Q: What is the starting design, and how does it sit? The target is an ABM domain-containing protein from Rikenellaceae, possibly a single domain of it, and the binder is an antibody Fv.

Target: MITIVARNVIREGKQEDFLKAVQPLIEASRAECGNVFYDLYEDVADSRAFCFIERWADEEAVAAHNASPHFRAWTAAKAEFVEAGTVARYRQR

Starting design: VH: EVQLQQSGAELVKAGASVKLSCPASGLDIIFHGIHWVKQRPEQGLEWIGRIKAIIDKTKFDPKFQGKATITADTSSNTAYLQLSSLTSEDTAVYYCARMASLYFDYWGQGTTLTVSS VL: DIQMTQSSSSFSVSLGDRVTITCKATEDIIELAAWYQQKPGSAPRLLISGVYRLQTGVPSRFSGSGSGKDYTLSITSLQTEDVATYYCQQSLDSPTTFGGGTKLEIK

Co-folded model of the target and the binder:
């Protein structure tokens, strides 16, 4: 099991458009073979800060996700919405 | 509408090989994991393996290593299960199924394989 | 490999009964379980995913529960169309594995 935490700081004024743009990504990712969950969170104090928390069965599930058309479409569009971001990968202890 | 329309029943001699097909419609198999499940008469369900065509990777239950080969033809949107060195223990119904998340939400109707001596 | 055990291979039941089918894993599967229904001559049908999530078109008389190693499928007010074999599945670890099945039979 691999957990991914993807933090995104959204460009000022782009939050609504960001939320619309990522809905297809979320829906398609949740249907992928090997996705445990794929959820978006907003920071309780910073309206521009969002976090994807994802869990995948194995490395091959992550590789297939990264190769998917919905992830590639998001990656191509990401610069329009995201000012800054980090991605961290975890295994459960 | 998602459909996995498996090939028809097969009667094959022991020692031979067989290739079962799983044409898909309503989904693109390059983006969906296609799994194969064996069910012997009066027995439960046994996962064989799967293919992730987008990364060209297969995974198998170790019990089927060397017995089963799983392939996909993305141009015809069809997954295949090949079984080699057939014995009477290979007589079963074989299902292809789509895994969404971690669970099989669409199943083919099954292909009955009978292995004769 | 994680083994899934359904302690009863069959139950004799009456229409309208509450039926509980149990499944035990050899390890904690952290609620990564599902239930399938199979009628003779047909493919299995996903009823419940993630212990609790009823699939579209599955009657509300079906419900799931459990945690850790122990999982249950419950049917309230059994109907004639519920006569089938039921399988549990774990999806924590490869290979994914199924219980041996529990067949419901009308008395």
């Amino acid at each position: 099991m691999i957990t991914i935490v993807a933090r995104n700081v959204i460009r000022e004024g782009k939050q609504e458009d960001f939320l619309k743009a990522v809905q297809p990504l979320i829906e398609a990712s949740r249907a992928e073979c090997g996705n445990v969950f794929y959820d978006l969170y907003e920071d309780v104090a910073d309206s521009r800060a969002f976090c994807f928390i994802e869990r995948w069965a194995d490395e091959e599930a992550v590789a297939a996700h990264n190769a998917s058309p919905h992830f590639r479409a998001w990656t191509a569009a990401k610069a329009e919405f995201v000012e800054a971001g980090t991605v961290a990968r975890y295994r459960q202890r | 509408e998602v459909q996995l329309q498996q090939s028809g029943a097969e009667l094959v001699k022991a020692g031979a090989s067989v290739k079962l097909s799983c044409p898909a419609s309503g989904l693109d198999i390059i983006f969906h994991g296609i799994h194969w499940v064996k069910q012997r008469p009066e027995q439960g369900l046994e996962w064989i393996g799967r293919i992730k065509a987008i990364i060209d990777k297969t995974k198998f239950d170790p019990k089927f290593q060397g017995k089963a080969t799983i392939t996909a033809d993305t141009s015809s949107n069809t997954a295949y299960l090949q079984l080699s060195s057939l014995t009477s223990e290979d007589t079963a119904v074989y299902y292809c199924a789509r895994m969404a998340s971690l669970y099989f939400d669409y199943w083919g109707q099954g292909t009955t394989l009978t292995v004769s001596s | 490999d994680i083994q899934m055990t359904q302690s009863s291979s069959s139950f004799s039941v009456s229409l309208g009964d509450r039926v509980t089918i149990t499944c035990k894993a050899t390890e904690d599967i952290i609620e990564l379980a599902a239930w399938y229904q199979q009628k003779p001559g047909s493919a299995p049908r996903l009823l419940i995913s993630g212990v609790y999530r009823l699939q579209t078109g599955v009657p509300s008389r079906f419900s799931g529960s459990g945690s850790g190693k122990d999982y249950t499928l419950s049917i309230t007010s059994l109907q004639t169309e519920d006569v089938a074999t039921y399988y549990c599945q774990q999806s924590l670890d490869s290979p994914t594995t199924f219980g041996g099945g529990t067949k419901l039979e009308i008395k």

A: The structures and outcomes here all come from computer prediction, not measurement. Numbering is sequential along each chain. VH dominates the interface: its CDR-H3 lies along the target loop from Glu32 to Asn35, while CDR-H2 rests on the helix from Glu60 to Ala67 and forms salt bridges with target Asp58 and Glu60.

Q: The first trial changes VL isoleucine 30 to glutamate, in CDR-L1. The isoleucine has no stable contact with the target. What happens?

A: Predicted affinity increases. The glutamate forms a salt bridge with target Arg55, apparently putting an idle position to use. The swap is kept.

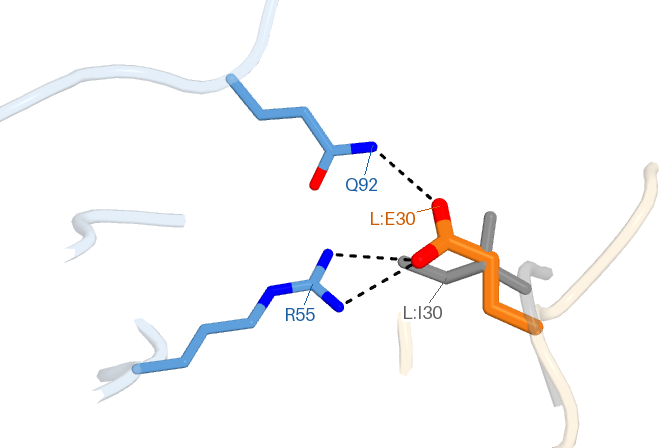
VL isoleucine 30 to glutamate near target Arg55 and Gln92, with the old side chain gray, the new one orange and target residues blue. Dashes in these pictures mark polar contacts in a single prediction; the text goes by what most predictions agree on, which may be fewer bonds.

Q: What about VH alanine 100 to lysine? This CDR-H3 alanine only grazes target Ala31 and Glu32.

A: The swap is predicted to be beneficial and carries forward. Lysine packs against target Ala31, so the gain probably comes from its longer reach rather than from charge pairing.

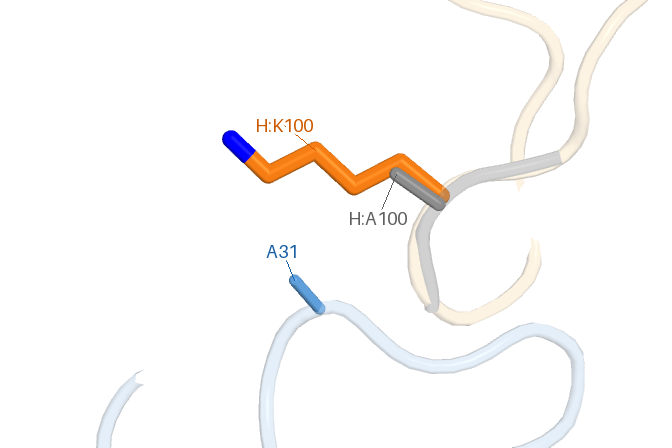
VH alanine 100 to lysine, beside target Ala31.

Q: Next door is VH serine 101 to tryptophan. The serine makes backbone-to-backbone hydrogen bonds with target Ala31, Glu32 and Gly34, and also bonds to the Asn35 backbone.

A: Predicted affinity decreases sharply, and no reliable pose emerges. Such close backbone pairing probably leaves little room for a bulky ring. Serine stays.

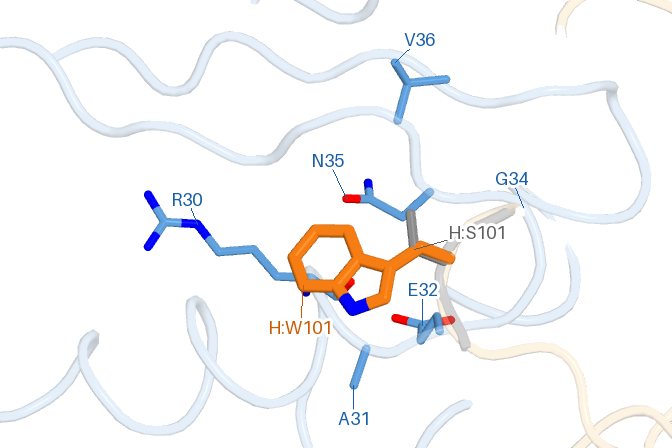
VH serine 101 to tryptophan, overlaid on the earlier pose, with target Arg30 to Glu32 and Gly34 to Val36.

Q: How does VL serine 91 to alanine fare? The serine, in CDR-L3, just brushes target Met1.

A: It is predicted to be neutral and is not adopted. Alanine brushes Met1 too, suggesting that the hydroxyl contributes little.

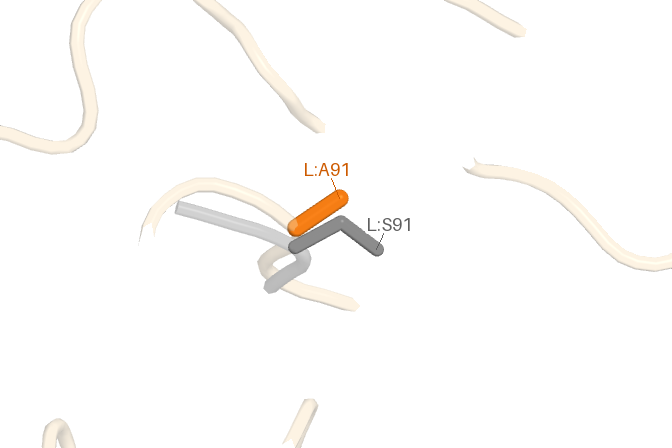
VL serine 91 to alanine, with no target residue near enough to draw.

Q: And VH leucine 102 to lysine? The leucine rests against target Gly34 and Val36.

A: This is expected to hurt badly, and the complex cannot be placed with confidence. A charged group is likely a poor replacement on this nonpolar patch. Leucine remains.

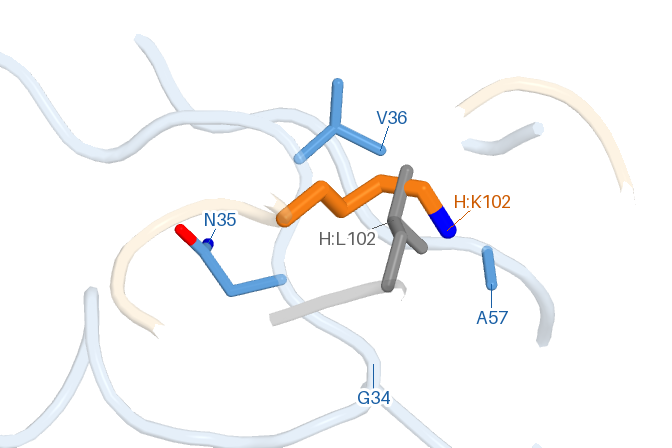
VH leucine 102 to lysine, with target Gly34, Asn35, Val36 and Ala57.

Q: In CDR-H2, what comes of VH lysine 52 to phenylalanine? The lysine lies against target Cys33 and hydrogen-bonds to its backbone.

A: The swap is expected to help, and it joins the best design so far. The hydrogen bond goes, but the ring contacts target Cys33, Glu60, Ala61 and Ala64, and VH Arg50 now packs against Glu60. Filling the space between loop and helix seems worth more than the lost bond.

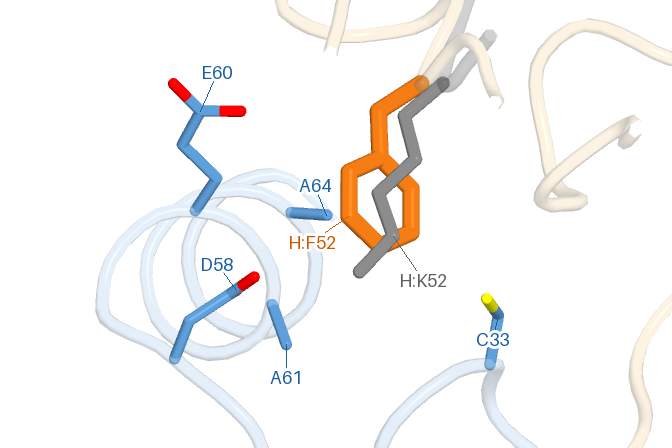
VH lysine 52 to phenylalanine, among target Cys33, Asp58, Glu60, Ala61 and Ala64.

Q: What about VH phenylalanine 31 to tyrosine? This CDR-H1 ring sits on target Pro69.

A: Predicted affinity is about the same, so phenylalanine stays. Tyrosine also sits on Pro69, and its hydroxyl appears to add nothing.

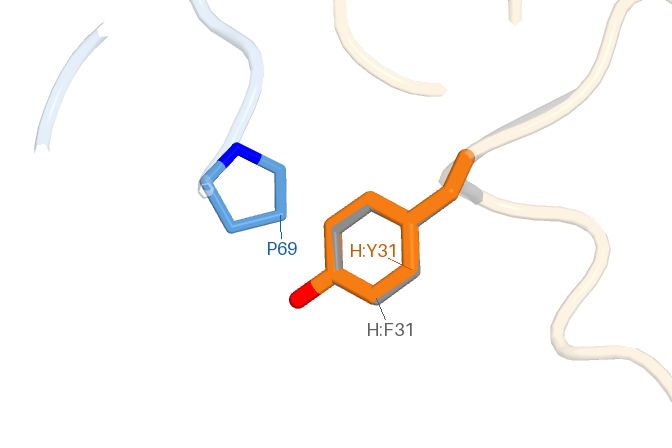
VH phenylalanine 31 to tyrosine, beside target Pro69.

Q: Suppose the swap is VH serine 101 to arginine, at the residue bonded to the target loop's backbone?

A: It is predicted to be deleterious and is dropped. Arginine keeps the backbone pairing with target Glu32 and Gly34 and bonds to the backbones of Arg30 and Val36, but loses the bonds to Ala31 and Asn35. It also presses against Arg30, bringing positive charges together. Repulsion may contribute, though the tryptophan result suggests that size matters too.

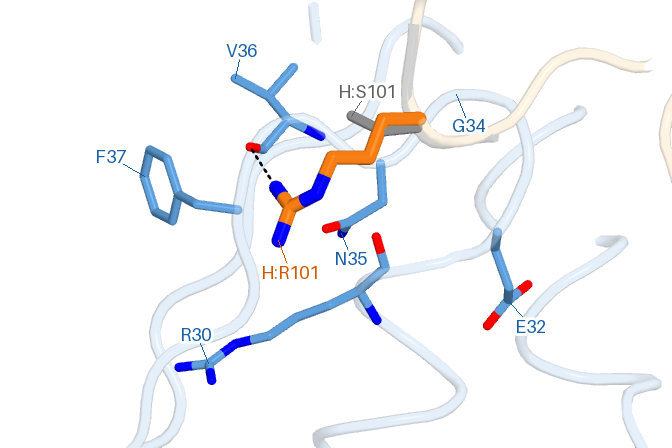
VH serine 101 to arginine, with target Arg30, Glu32 and Gly34 to Phe37.

Q: What does VH arginine 50 to histidine do? The arginine forms salt bridges with target Asp58 and Glu60 and packs against the latter.

A: Predicted affinity decreases. Histidine scarcely reaches Glu60, and VH Lys57 loses its contact there too. Shorter and mostly uncharged, histidine presumably cannot serve this acidic patch, so arginine is retained.

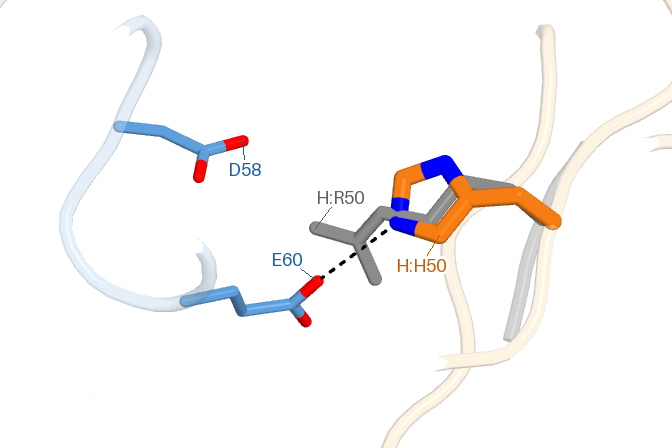
VH arginine 50 to histidine, with target Asp58 and Glu60.

Q: And VH glycine 33 to isoleucine, in CDR-H1? The glycine makes only glancing contact with target Cys33.

A: A large drop in affinity is predicted, with no dependable pose. A branched side chain may crowd the target loop or distort CDR-H1. Glycine stays.

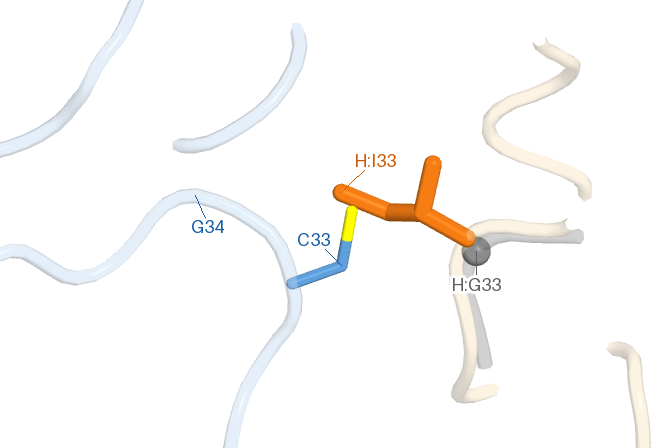
VH glycine 33 to isoleucine, overlaid on the earlier pose, with target Cys33 and Gly34.

Q: How about VH isoleucine 54 to proline? The isoleucine covers target Ala64 and Ala67 on the helix.

A: That is predicted to be strongly deleterious and is discarded. Proline holds no lasting contact with the target. It probably lacks the reach, and its constrained backbone may reshape CDR-H2.

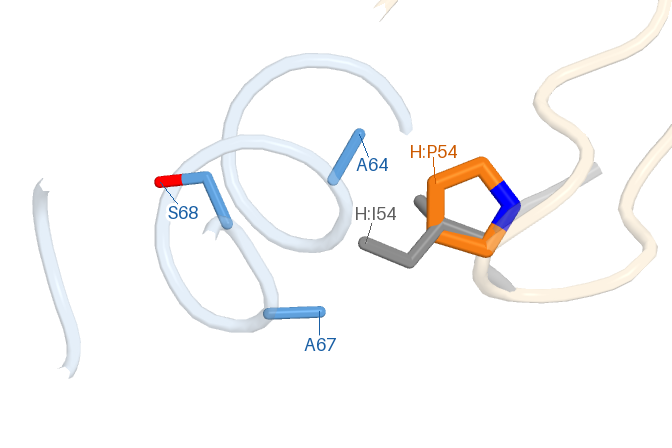
VH isoleucine 54 to proline, with target Ala64, Ala67 and Ser68.

Q: What happens with VH phenylalanine 52 to tryptophan? The phenylalanine nestles among target Cys33, Glu60, Ala61 and Ala64.

A: Predicted affinity decreases steeply, so phenylalanine remains. Tryptophan touches the same residues, while VH Arg50 stops packing against Glu60. That hardly explains so large a loss, but the bigger ring may strain the fit.

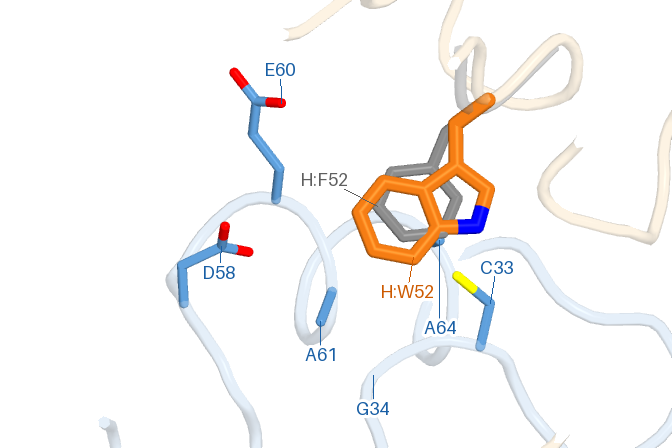
VH phenylalanine 52 to tryptophan, with target Cys33, Gly34, Asp58, Glu60, Ala61 and Ala64.

Q: Take VH leucine 102 to phenylalanine, where the leucine lies on target Gly34 and Val36.

A: The swap is expected to hurt and is set aside. The ring loses that packing and merely skims target Asn35. Together with the lysine result, this suggests that the patch needs leucine's shape as well as its nonpolar character.

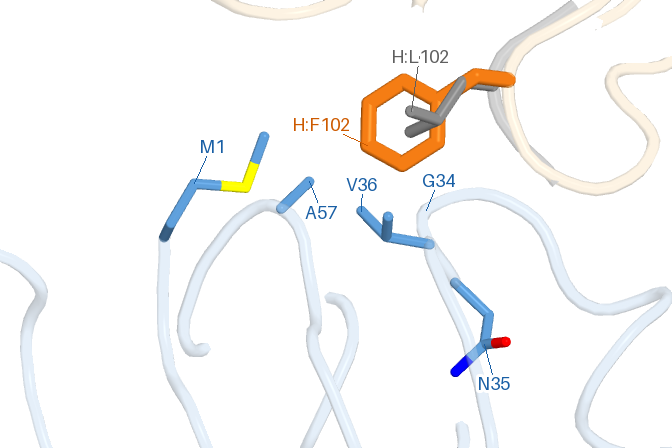
VH leucine 102 to phenylalanine, with target Met1, Gly34 to Val36 and Ala57.

Q: What of VH isoleucine 55 to proline? The isoleucine contacts target Glu60, Ala63 and Ala64.

A: It is predicted to be deleterious, so isoleucine stays. Proline keeps Ala63 and Ala64 but not Glu60. VH Ile54 also comes off Ala64 and Ala67, and VH Arg50 no longer packs against Glu60, which suggests a shift in the loop.

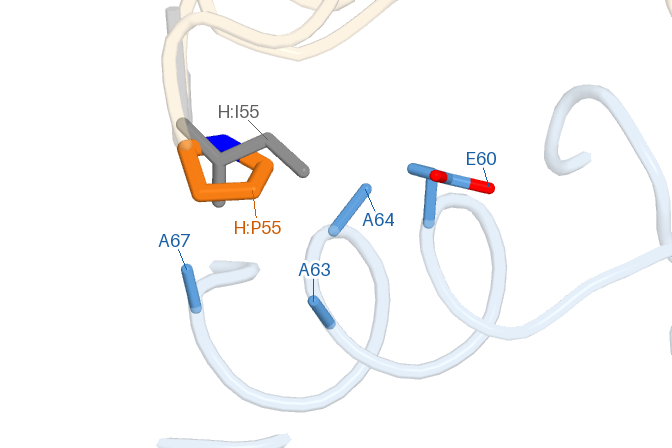
VH isoleucine 55 to proline, with target Glu60, Ala63, Ala64 and Ala67.

Q: And VH isoleucine 55 to valine, starting from those same helix contacts?

A: This is predicted to be neutral and is not carried forward. Valine also keeps Ala63 and Ala64 and gives up Glu60, but its neighbours hold their contacts. Proline's cost therefore probably comes from disturbing the loop.

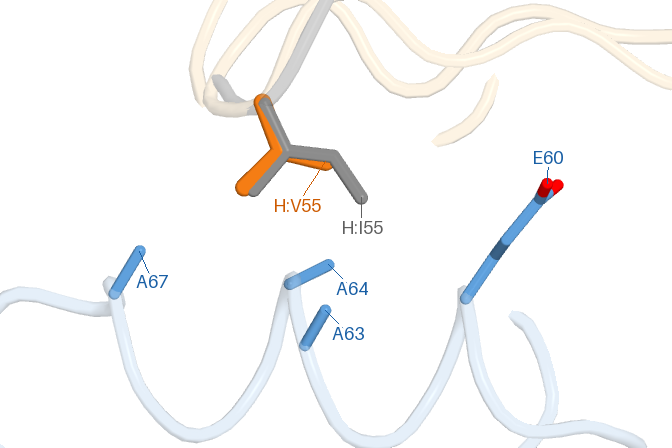
VH isoleucine 55 to valine, with target Glu60, Ala63, Ala64 and Ala67.

Q: Which design is best overall?

A: The one combining VL isoleucine 30 to glutamate, VH alanine 100 to lysine and VH lysine 52 to phenylalanine. Its interface is confidently modelled, and its predicted affinity is far above that of the start.

Final design: VH: EVQLQQSGAELVKAGASVKLSCPASGLDIIFHGIHWVKQRPEQGLEWIGRIFAIIDKTKFDPKFQGKATITADTSSNTAYLQLSSLTSEDTAVYYCARMKSLYFDYWGQGTTLTVSS VL: DIQMTQSSSSFSVSLGDRVTITCKATEDIEELAAWYQQKPGSAPRLLISGVYRLQTGVPSRFSGSGSGKDYTLSITSLQTEDVATYYCQQSLDSPTTFGGGTKLEIK

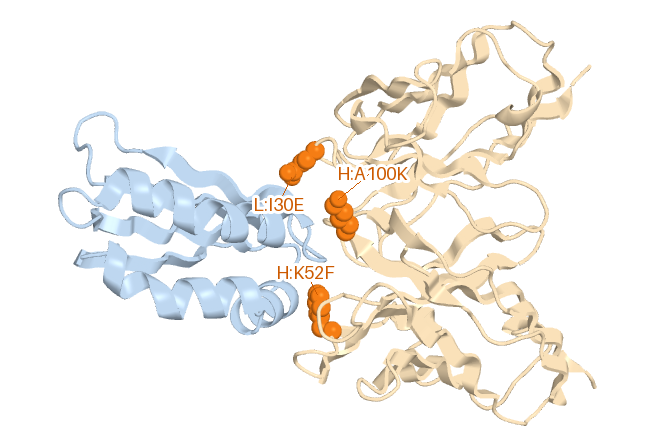
The whole final complex, with the target pale blue, the binder pale orange and side chains that differ from the start as orange spheres.

Q: What does this target want from a binder?

A: Along the target loop, the predictions favor a small residue at VH 101 for close backbone pairing, glycine at VH 33, lysine at VH 100 against Ala31, and leucine at VH 102 on Gly34 and Val36. Between loop and helix, they favor phenylalanine at VH 52. The helix's alanines suit branched nonpolar residues: isoleucine at VH 54, and isoleucine or valine at VH 55. Either phenylalanine or tyrosine at VH 31 serves for target Pro69.

They also favor complementary charges, with VH Arg50 facing target Asp58 and Glu60, and VL Glu30 facing target Arg55. They argue against bulk at VH 33 or 101, tryptophan at VH 52, histidine at VH 50, lysine or phenylalanine at VH 102, and proline at VH 54 or 55.